The target is netrin receptor UNC5B-like isoform X1, from Neoptera.

Target sequence: MTLYLKKTFTSVPYSVSVETDRNVELRCLPPEGVPPPRVYWLRNNVPIEPDNNMIVSSEGNLLIGQARLQDTANYTCVAENVAAKRLSDPALLTVYGKFSFASITLLRYACMPRG

Starting nanobody, numbered sequentially like the target: QVQLVESGGGLVQPGGSLRLSCAASGSISSLSKMGWYRQAPGKQRELVAHIFNNGFIKYADSVKGRFTISRDNAKNTVYLQMNSLKPEDTAVYYCNEEQLKRDPYGGGLTPEYESWGQGTQVTVSS

Backbone model:
């Protein structure tokens, strides 16, 4: 049979902002391919450094158990088989502390002119 | 090889509670996903809940808010607290364990081996 990997992902990761310590799932369903592609992830365009907090599920999703400020980065899903290698657009994961998000919102309101 | 021993199933009235336990033994590692699947007669096996070594938890929508999964990594045991049980929860509940290994293309963890328990019957009936 013909070996191939389609260009279009079935589902791509989306940029998301989360508070520290929350579970995070970055979704990736690879393009159709023969043989079925393997899925892996890049952090800022390089392979993720060893980290037991990061799990790639059997479906290909990146699961972060407890988000940390240092996890803030661009994440790219890679689908690869013998025929081709496809990269998703990067998705920005922003991890913020409780006060950091509230401070940014408060500053916006405090700086708005009155009437 | 991993052996999984489930306990805690039984017959309960609607609105009641049960607590399932599953202990893993054998060649085990704390780098794992453990969880519960269920299969009702005539239906496909479906995820109920799972918990990874990093604390990531997922519940099926049908049980969210009623069931709670937890794990004791020191005992390699996973628990499922099932509250507000409904007749629709009637099924055989299977413990599942997935051993994780370092992903060769990145630094994260990815599934390697999977093990299943024998199942325990949960029946919710008046």
């Amino acid at each position: 049979m013909t070996l191939y990997l389609k260009k279009t992902f079935t589902s791509v990761p989306y940029s998301v902002s989360v508070e520290t310590d929350r579970n995070v799932e970055l979704r990736c369903l690879p393009p159709e391919g023969v043989p079925p592609p393997r899925v892996y992830w890049l952090r800022n365009n390089v392979p993720i450094e060893p980290d037991n907090n990061m799990i790639v599920s059997s479906e290909g999703n990146l699961l972060i158990g407890q988000a940390r400020l240092q996890d803030t980065a661009n994440y790219t899903c890679v689908a690869e088989n013998v025929a081709a290698k496809r990269l998703s657009d990067p998705a920005l994961l922003t991890v913020y502390g409780k006060f950091s998000f509230a401070s940014i919102t408060l500053l916006r309101y405090a700086c708005m002119p009155r009437g | 090889q991993v052996q999984l021993v489930e306990s805690g199933g039984g017959l309960v009235q609607p609105g009641g509670s049960l607590r399932l336990s599953c202990a893993a033994s054998g060649s085990i590692s704390s780098l794992s996903k453990m969880g519960w699947y269920r299969q009702a007669p005539g239906k496909q096996r479906e995820l109920v809940a799972h918990i990874f070594n990093n604390g990531f938890i997922k519940y099926a929508d049908s049980v969210k808010g009623r069931f709670t999964i937890s794990r004791d990594n020191a005992k390699n045991t996973v628990y499922l607290q099932m509250n507000s049980l409904k007749p629709e929860d009637t099924a055989v509940y299977y413990c599942n364990e997935e051993q994780l290994k370092r992903d060769p293309y990145g630094g994260g963890l990815t599934p390697e081996y999977e093990s299943w328990g024998q199942g325990t019957q949960v029946t919710v009936s008046s």

All structures here are computed rather than measured, so read every effect on binding as a prediction.

## Asn54 to Asp

Should we expect Asn54 to Asp, in the binder's CDR2, to change binding? Yes, the prediction is far worse. Asn54 hydrogen-bonds to the backbone of target Asn53 and Leu63 and rests against Asn53, Ile55 and Gly65. The mutant cannot be placed confidently on the target. Aspartate has a similar shape but adds charge and lacks the amide's hydrogen-bond donor, which this site probably needs. The starting design remains the template, the best design so far.

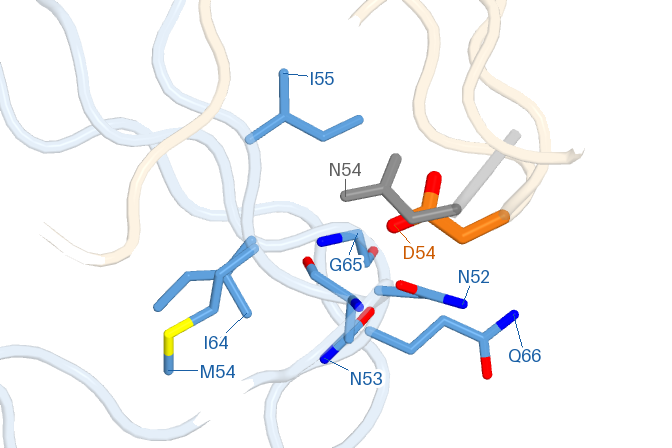
Asn54 to Asp overlaid on the template's pose near target Asn53, Ile55 and Gly65, with the old side chain gray, the new orange and target residues blue. In every panel, a dashed line is a polar contact in that particular model; a bond that most other predictions lack is treated as absent in the text.

## Phe56 to Lys

Can the Phe56 to Lys mutant out-bind the template? No, it is predicted to fall far short. This CDR2 ring lies across target Asn23, Val24, Glu25 and Leu63, and with lysine no reliable binding arrangement emerges. A flexible, charged chain probably cannot replace that broad nonpolar face, even with Glu25 nearby. Phe56 stays.

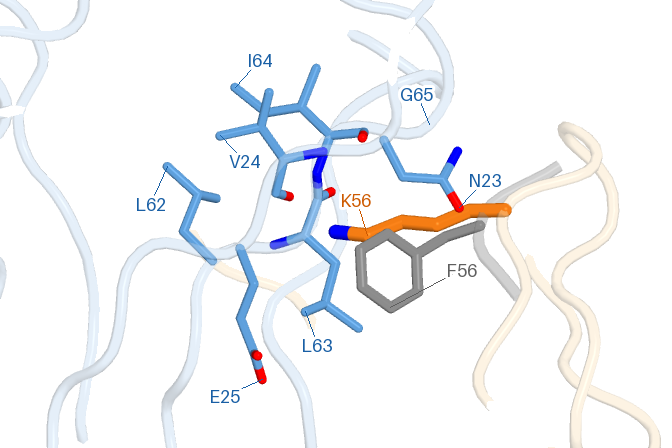
Phe56 to Lys overlaid on the template's pose beside target Asn23, Val24, Glu25 and Leu63.

## Gly107 to Leu

What is the expected outcome of Gly107 to Leu in CDR3? Binding is likely much impaired. Glycine only grazes target Ile48 through Asp51, whereas leucine packs against Ile48, Glu49 and Pro50. But binder Leu100 leaves target Ile55, and binder Arg102 and Leu109 lose their hydrogen bonds to target Asn52 and Met54, respectively. The added bulk seems to displace the loop, so Gly107 stays.

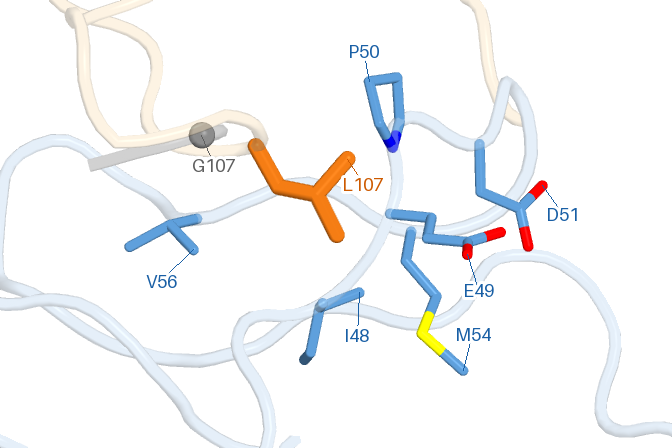
Gly107 to Leu near target Ile48, Glu49 and Pro50, with the old binder overlaid on the new pose.

## Arg102 to Gln

Is Arg102 to Gln expected to increase affinity? No, a decrease is expected. In CDR3, arginine leans on target Pro50 and hydrogen-bonds to Asn52, while the shorter glutamine hardly reaches Pro50. Binder Leu100, Tyr105 and Leu109 also lose contacts with target Ile55, Tyr40 and Met54, respectively. Arginine's reach may steady the whole loop, and the template keeps it.

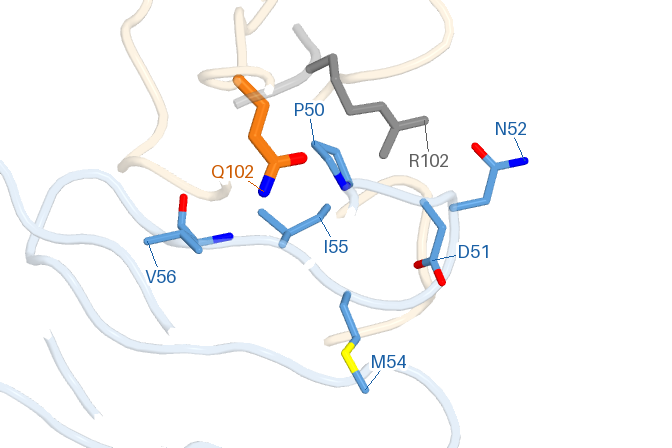
Arg102 to Gln beside target Pro50 and Asn52.

## Phe52 to Trp and Ile57 to Ser

Should we expect Phe52 to Trp with Ile57 to Ser, both in CDR2, to change binding? Yes, for the better, according to the prediction. Tryptophan covers target Ile55 and Leu63 as phenylalanine does, with a larger ring. Serine retains the backbone hydrogen bond to target Asn23 and adds one through its hydroxyl.

Elsewhere, binder Leu109 gains a backbone bond to target Ser58, although binder Lys58 nears the like-charged target Arg27 and binder Leu100 and Arg102 lose their contacts. Neither substitution can take the credit alone. Both enter the template.

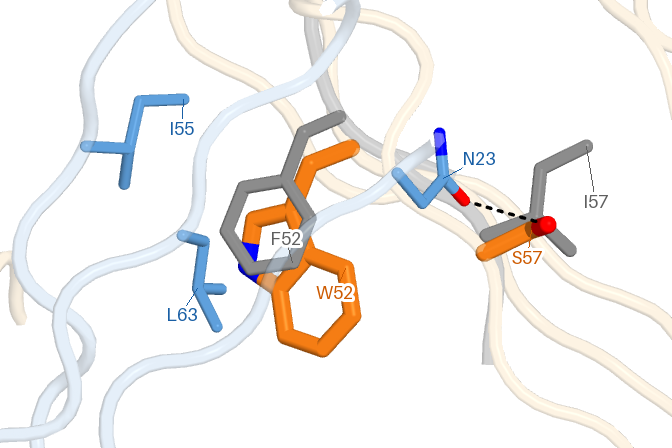
Phe52 to Trp and Ile57 to Ser with target Asn23, Ile55 and Leu63.

## Gly108 to Gln

Can the Gly108 to Gln mutant out-bind the template? Yes, it is predicted to. Glycine at this CDR3 position makes little contact. Glutamine packs against target Val39, Val56 and Ser58 and hydrogen-bonds to the backbone of Val39, Ser57 and Ser58. Its length and amide tip appear well suited to bridging these stretches of the target. Gln108 joins the template.

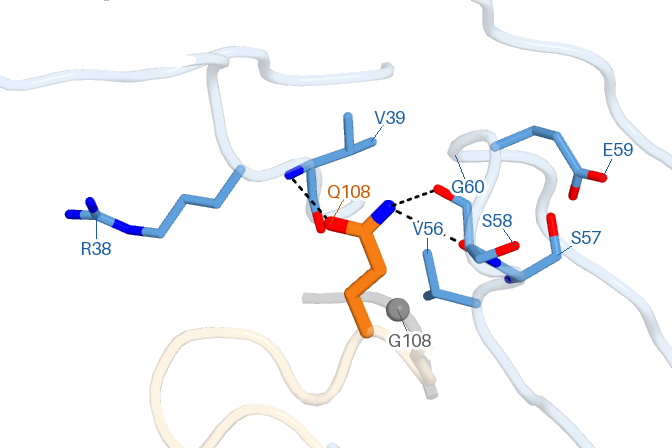
Gly108 to Gln among target Val39, Val56, Ser57 and Ser58.

## Gln108 to Ser

How is Gln108 to Ser expected to compare with the template? Binding is likely impaired. Serine touches only target Val56 and makes none of glutamine's hydrogen bonds to Val39, Ser57 and Ser58. It is polar, but apparently too short to span the site. Gln108 stays.

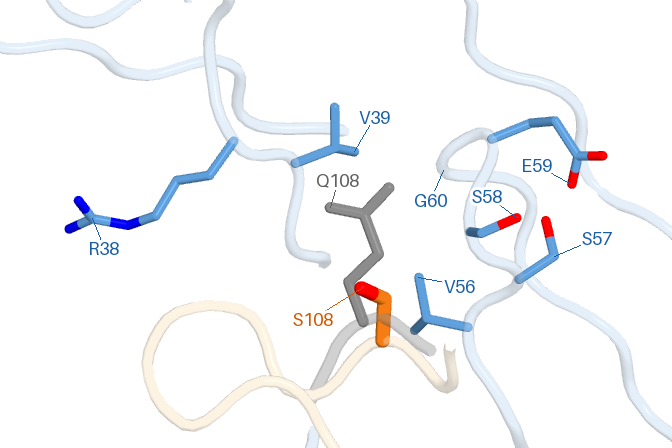
Gln108 to Ser near target Val39, Val56, Ser57 and Ser58.

## Leu109 to Val

Is Leu109 to Val expected to increase affinity? Yes, an increase is expected. Both residues pack on target Ile55 and form backbone-to-backbone hydrogen bonds with Val56 and Ser58, but valine also contacts Ser57. Branching close to the backbone favors an extended conformation, which may help CDR3 lie along this target strand. Val109 is carried forward.

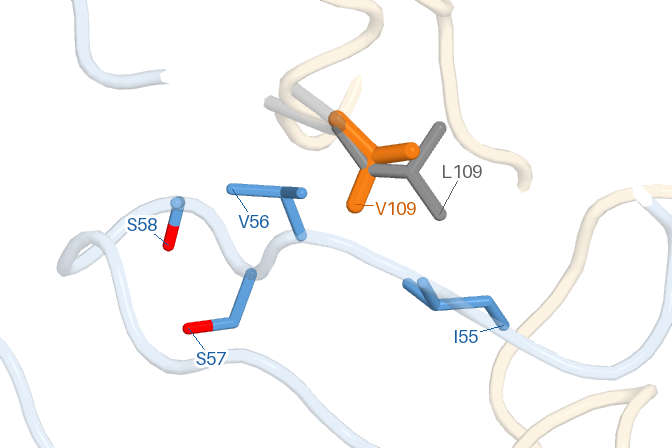
Leu109 to Val alongside target Ile55, Val56, Ser57 and Ser58.

## Asn54 to Arg and Arg102 to Lys

Should we expect Asn54 to Arg with Arg102 to Lys to change binding? Yes, the prediction is much worse. Arg54 still touches target Ile55, but trades asparagine's backbone partners, Asn53 and Leu63, for Asn52. Lys102 only brushes target Pro50, against which Arg102 packs again in the current template. A new contact between binder Leu31 and target Ile55 does not compensate. Either substitution could be responsible, and neither is kept.

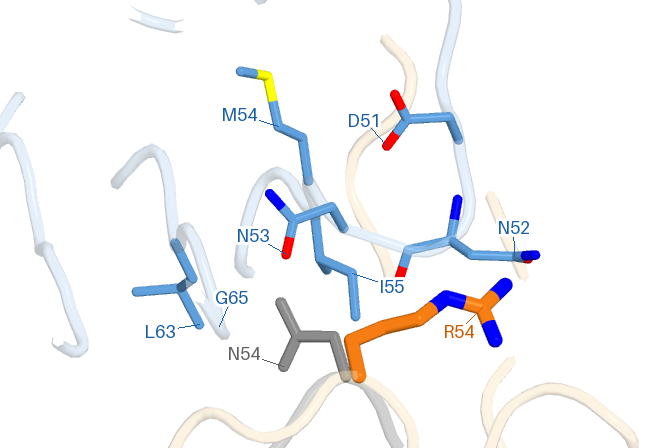
Asn54 to Arg near target Asn52, Asn53, Ile55 and Leu63.

## Gln108 to Trp

Can the Gln108 to Trp mutant out-bind the template? No, its predicted binding falls well short. The ring packs against target Arg38, Val56 and Ser58, but glutamine's hydrogen bonds disappear, and binder Val109 loses contact with target Ser57. Bulk seems a poor replacement for an amide that pairs with the target backbone. The template is unchanged.

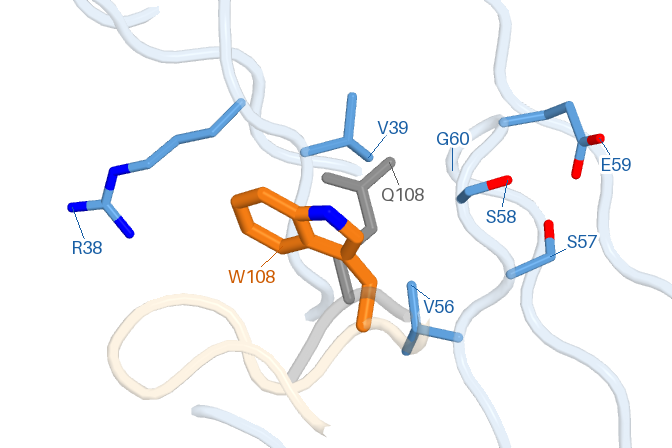
Gln108 to Trp beside target Arg38, Val39, Val56 and Ser58.

## Gln108 to Ala and Val109 to Leu

What is the expected outcome of Gln108 to Ala with Val109 to Leu? Binding is likely weaker than the template's. Alanine touches target Ser58 and bonds to Val39 through its own backbone, but cannot reproduce glutamine's side-chain network. Leucine holds on to target Ile55 and Val56 while losing the Ser57 contact and the Ser58 hydrogen bond. Leucine already trails valine in the single comparison, so alanine's share is uncertain. Both are dropped.

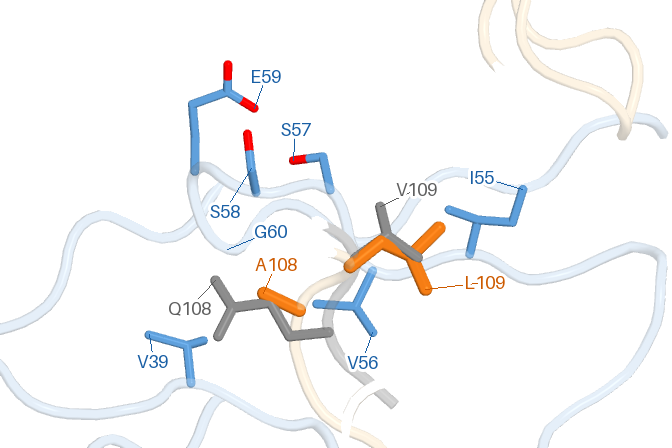
Gln108 to Ala and Val109 to Leu near target Val39 and Ile55 through Ser58.

## Trp52 to Asn and Gln108 to Leu

Is Trp52 to Asn with Gln108 to Leu expected to increase affinity? No, a large decrease is expected, and the modelled complex is too uncertain to show contacts. Asparagine removes the ring that covers target Ile55 and Leu63, while leucine removes the amide that bonds to the target backbone. Both losses plausibly matter, but they cannot be separated. The template stands.

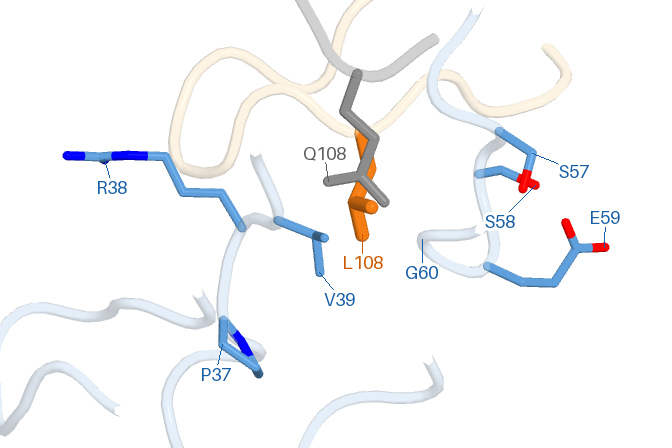
Gln108 to Leu overlaid on the template's pose near target Val39, Ser57 and Ser58.

## Gly55 to Val

Should we expect Gly55 to Val, in CDR2, to change binding? Yes, it is predicted to be far weaker. The backbone hydrogen bond to target Asn23 survives. Valine and binder Phe56 now touch target Gly65, and binder Asn53 meets target Ile55. However, binder Asn54 loses its hold on target Asn53 and Ile55. Glycine probably permits a loop shape that positions its neighbor, and it stays.

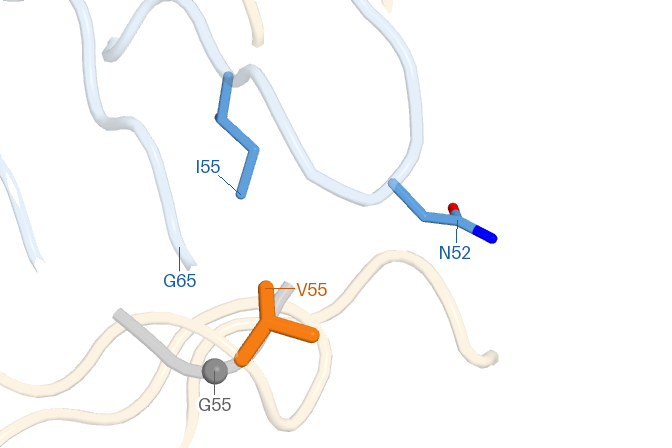
Gly55 to Val near target Asn52, Ile55 and Gly65.

## Asn54 to Gln

Can the Asn54 to Gln mutant out-bind the template? No, it falls short in the prediction. Glutamine preserves the packing on target Asn53, Ile55 and Gly65 and the bond to Leu63, and its backbone gains a bond to target Gln66. The bond to the Asn53 backbone is lost, however. The site appears to need asparagine's length as well as its amide, so Asn54 stays.

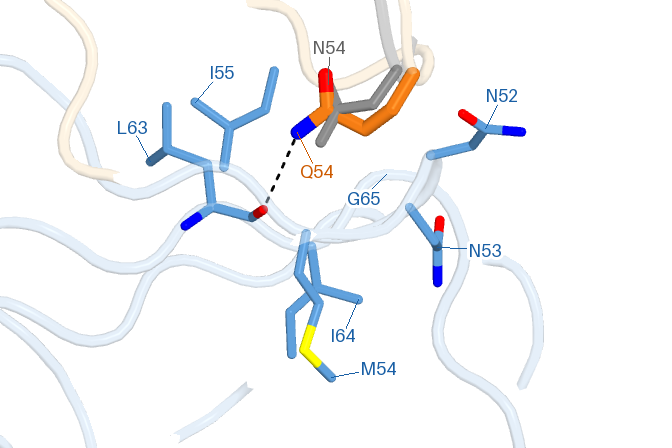
Asn54 to Gln among target Asn53, Ile55, Leu63 and Gly65.

## Arg102 to Asp and Gly106 to Leu

What outcome is expected from Arg102 to Asp with Gly106 to Leu, both in CDR3? Binding is likely much impaired. Aspartate gives up most of arginine's contact with target Pro50 and puts negative charge near target Asp51. Leucine packs on target Arg38, whereas glycine only skims Tyr40 and Val56. Charge, lost reach or a stiffer loop could each contribute, and neither substitution is kept.

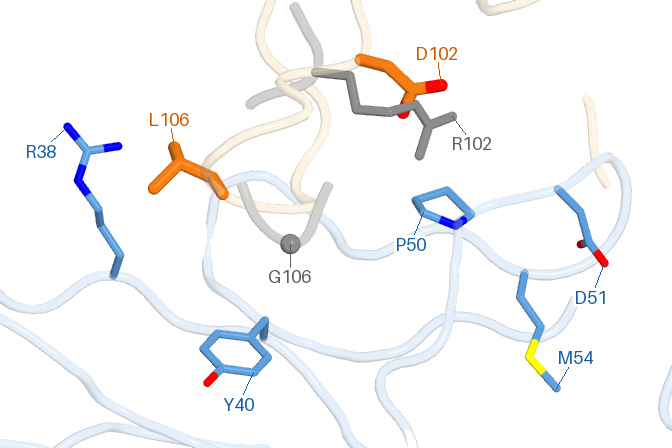
Arg102 to Asp and Gly106 to Leu near target Arg38, Tyr40, Pro50 and Asp51.

## What this target favors

The best design combines Phe52 to Trp, Ile57 to Ser, Gly108 to Gln and Leu109 to Val. It is predicted to bind far better than the start, with a confidently modelled interface.

Final sequence: QVQLVESGGGLVQPGGSLRLSCAASGSISSLSKMGWYRQAPGKQRELVAHIWNNGFSKYADSVKGRFTISRDNAKNTVYLQMNSLKPEDTAVYYCNEEQLKRDPYGGQVTPEYESWGQGTQVTVSS

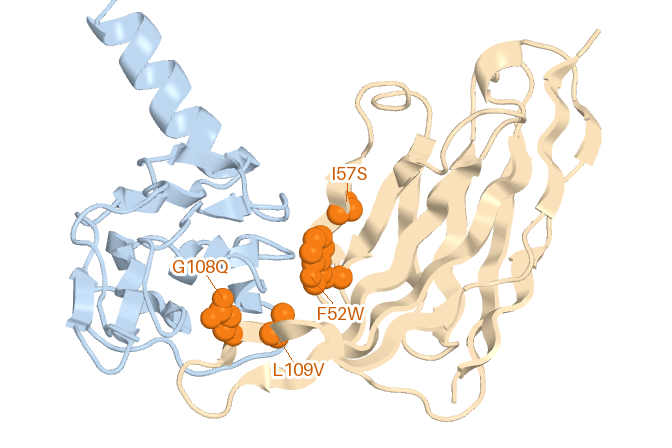
The final complex, with the target pale blue, the binder pale orange and side chains that differ from the start as orange spheres.

In CDR2, the predictions favor aromatic rings at binder positions 52 and 56, covering target Ile55, Leu63 and the stretch from Asn23 to Glu25. Between them, Asn54 offers a short, neutral amide to the target backbone, supported by Gly55. Ser57, tested only together with Trp52, hydrogen-bonds to target Asn23, and binder Lys58 forms a salt bridge with target Glu25.

In CDR3, they favor Gln108's long polar side chain for the backbone of target Val39, Ser57 and Ser58, and compact Val109 along target Ile55 through Ser58. Arg102 supplies the reach to target Pro50, while Tyr105, never varied, rests on target Arg38 and Tyr40.

The predictions argue against charge or extra length at binder position 54, lysine at 56, shortening Arg102, a small polar or bulky aromatic residue at 108, and bulk at Gly55 or Gly107. New packing tends not to pay when it costs hydrogen bonds to the target's backbone.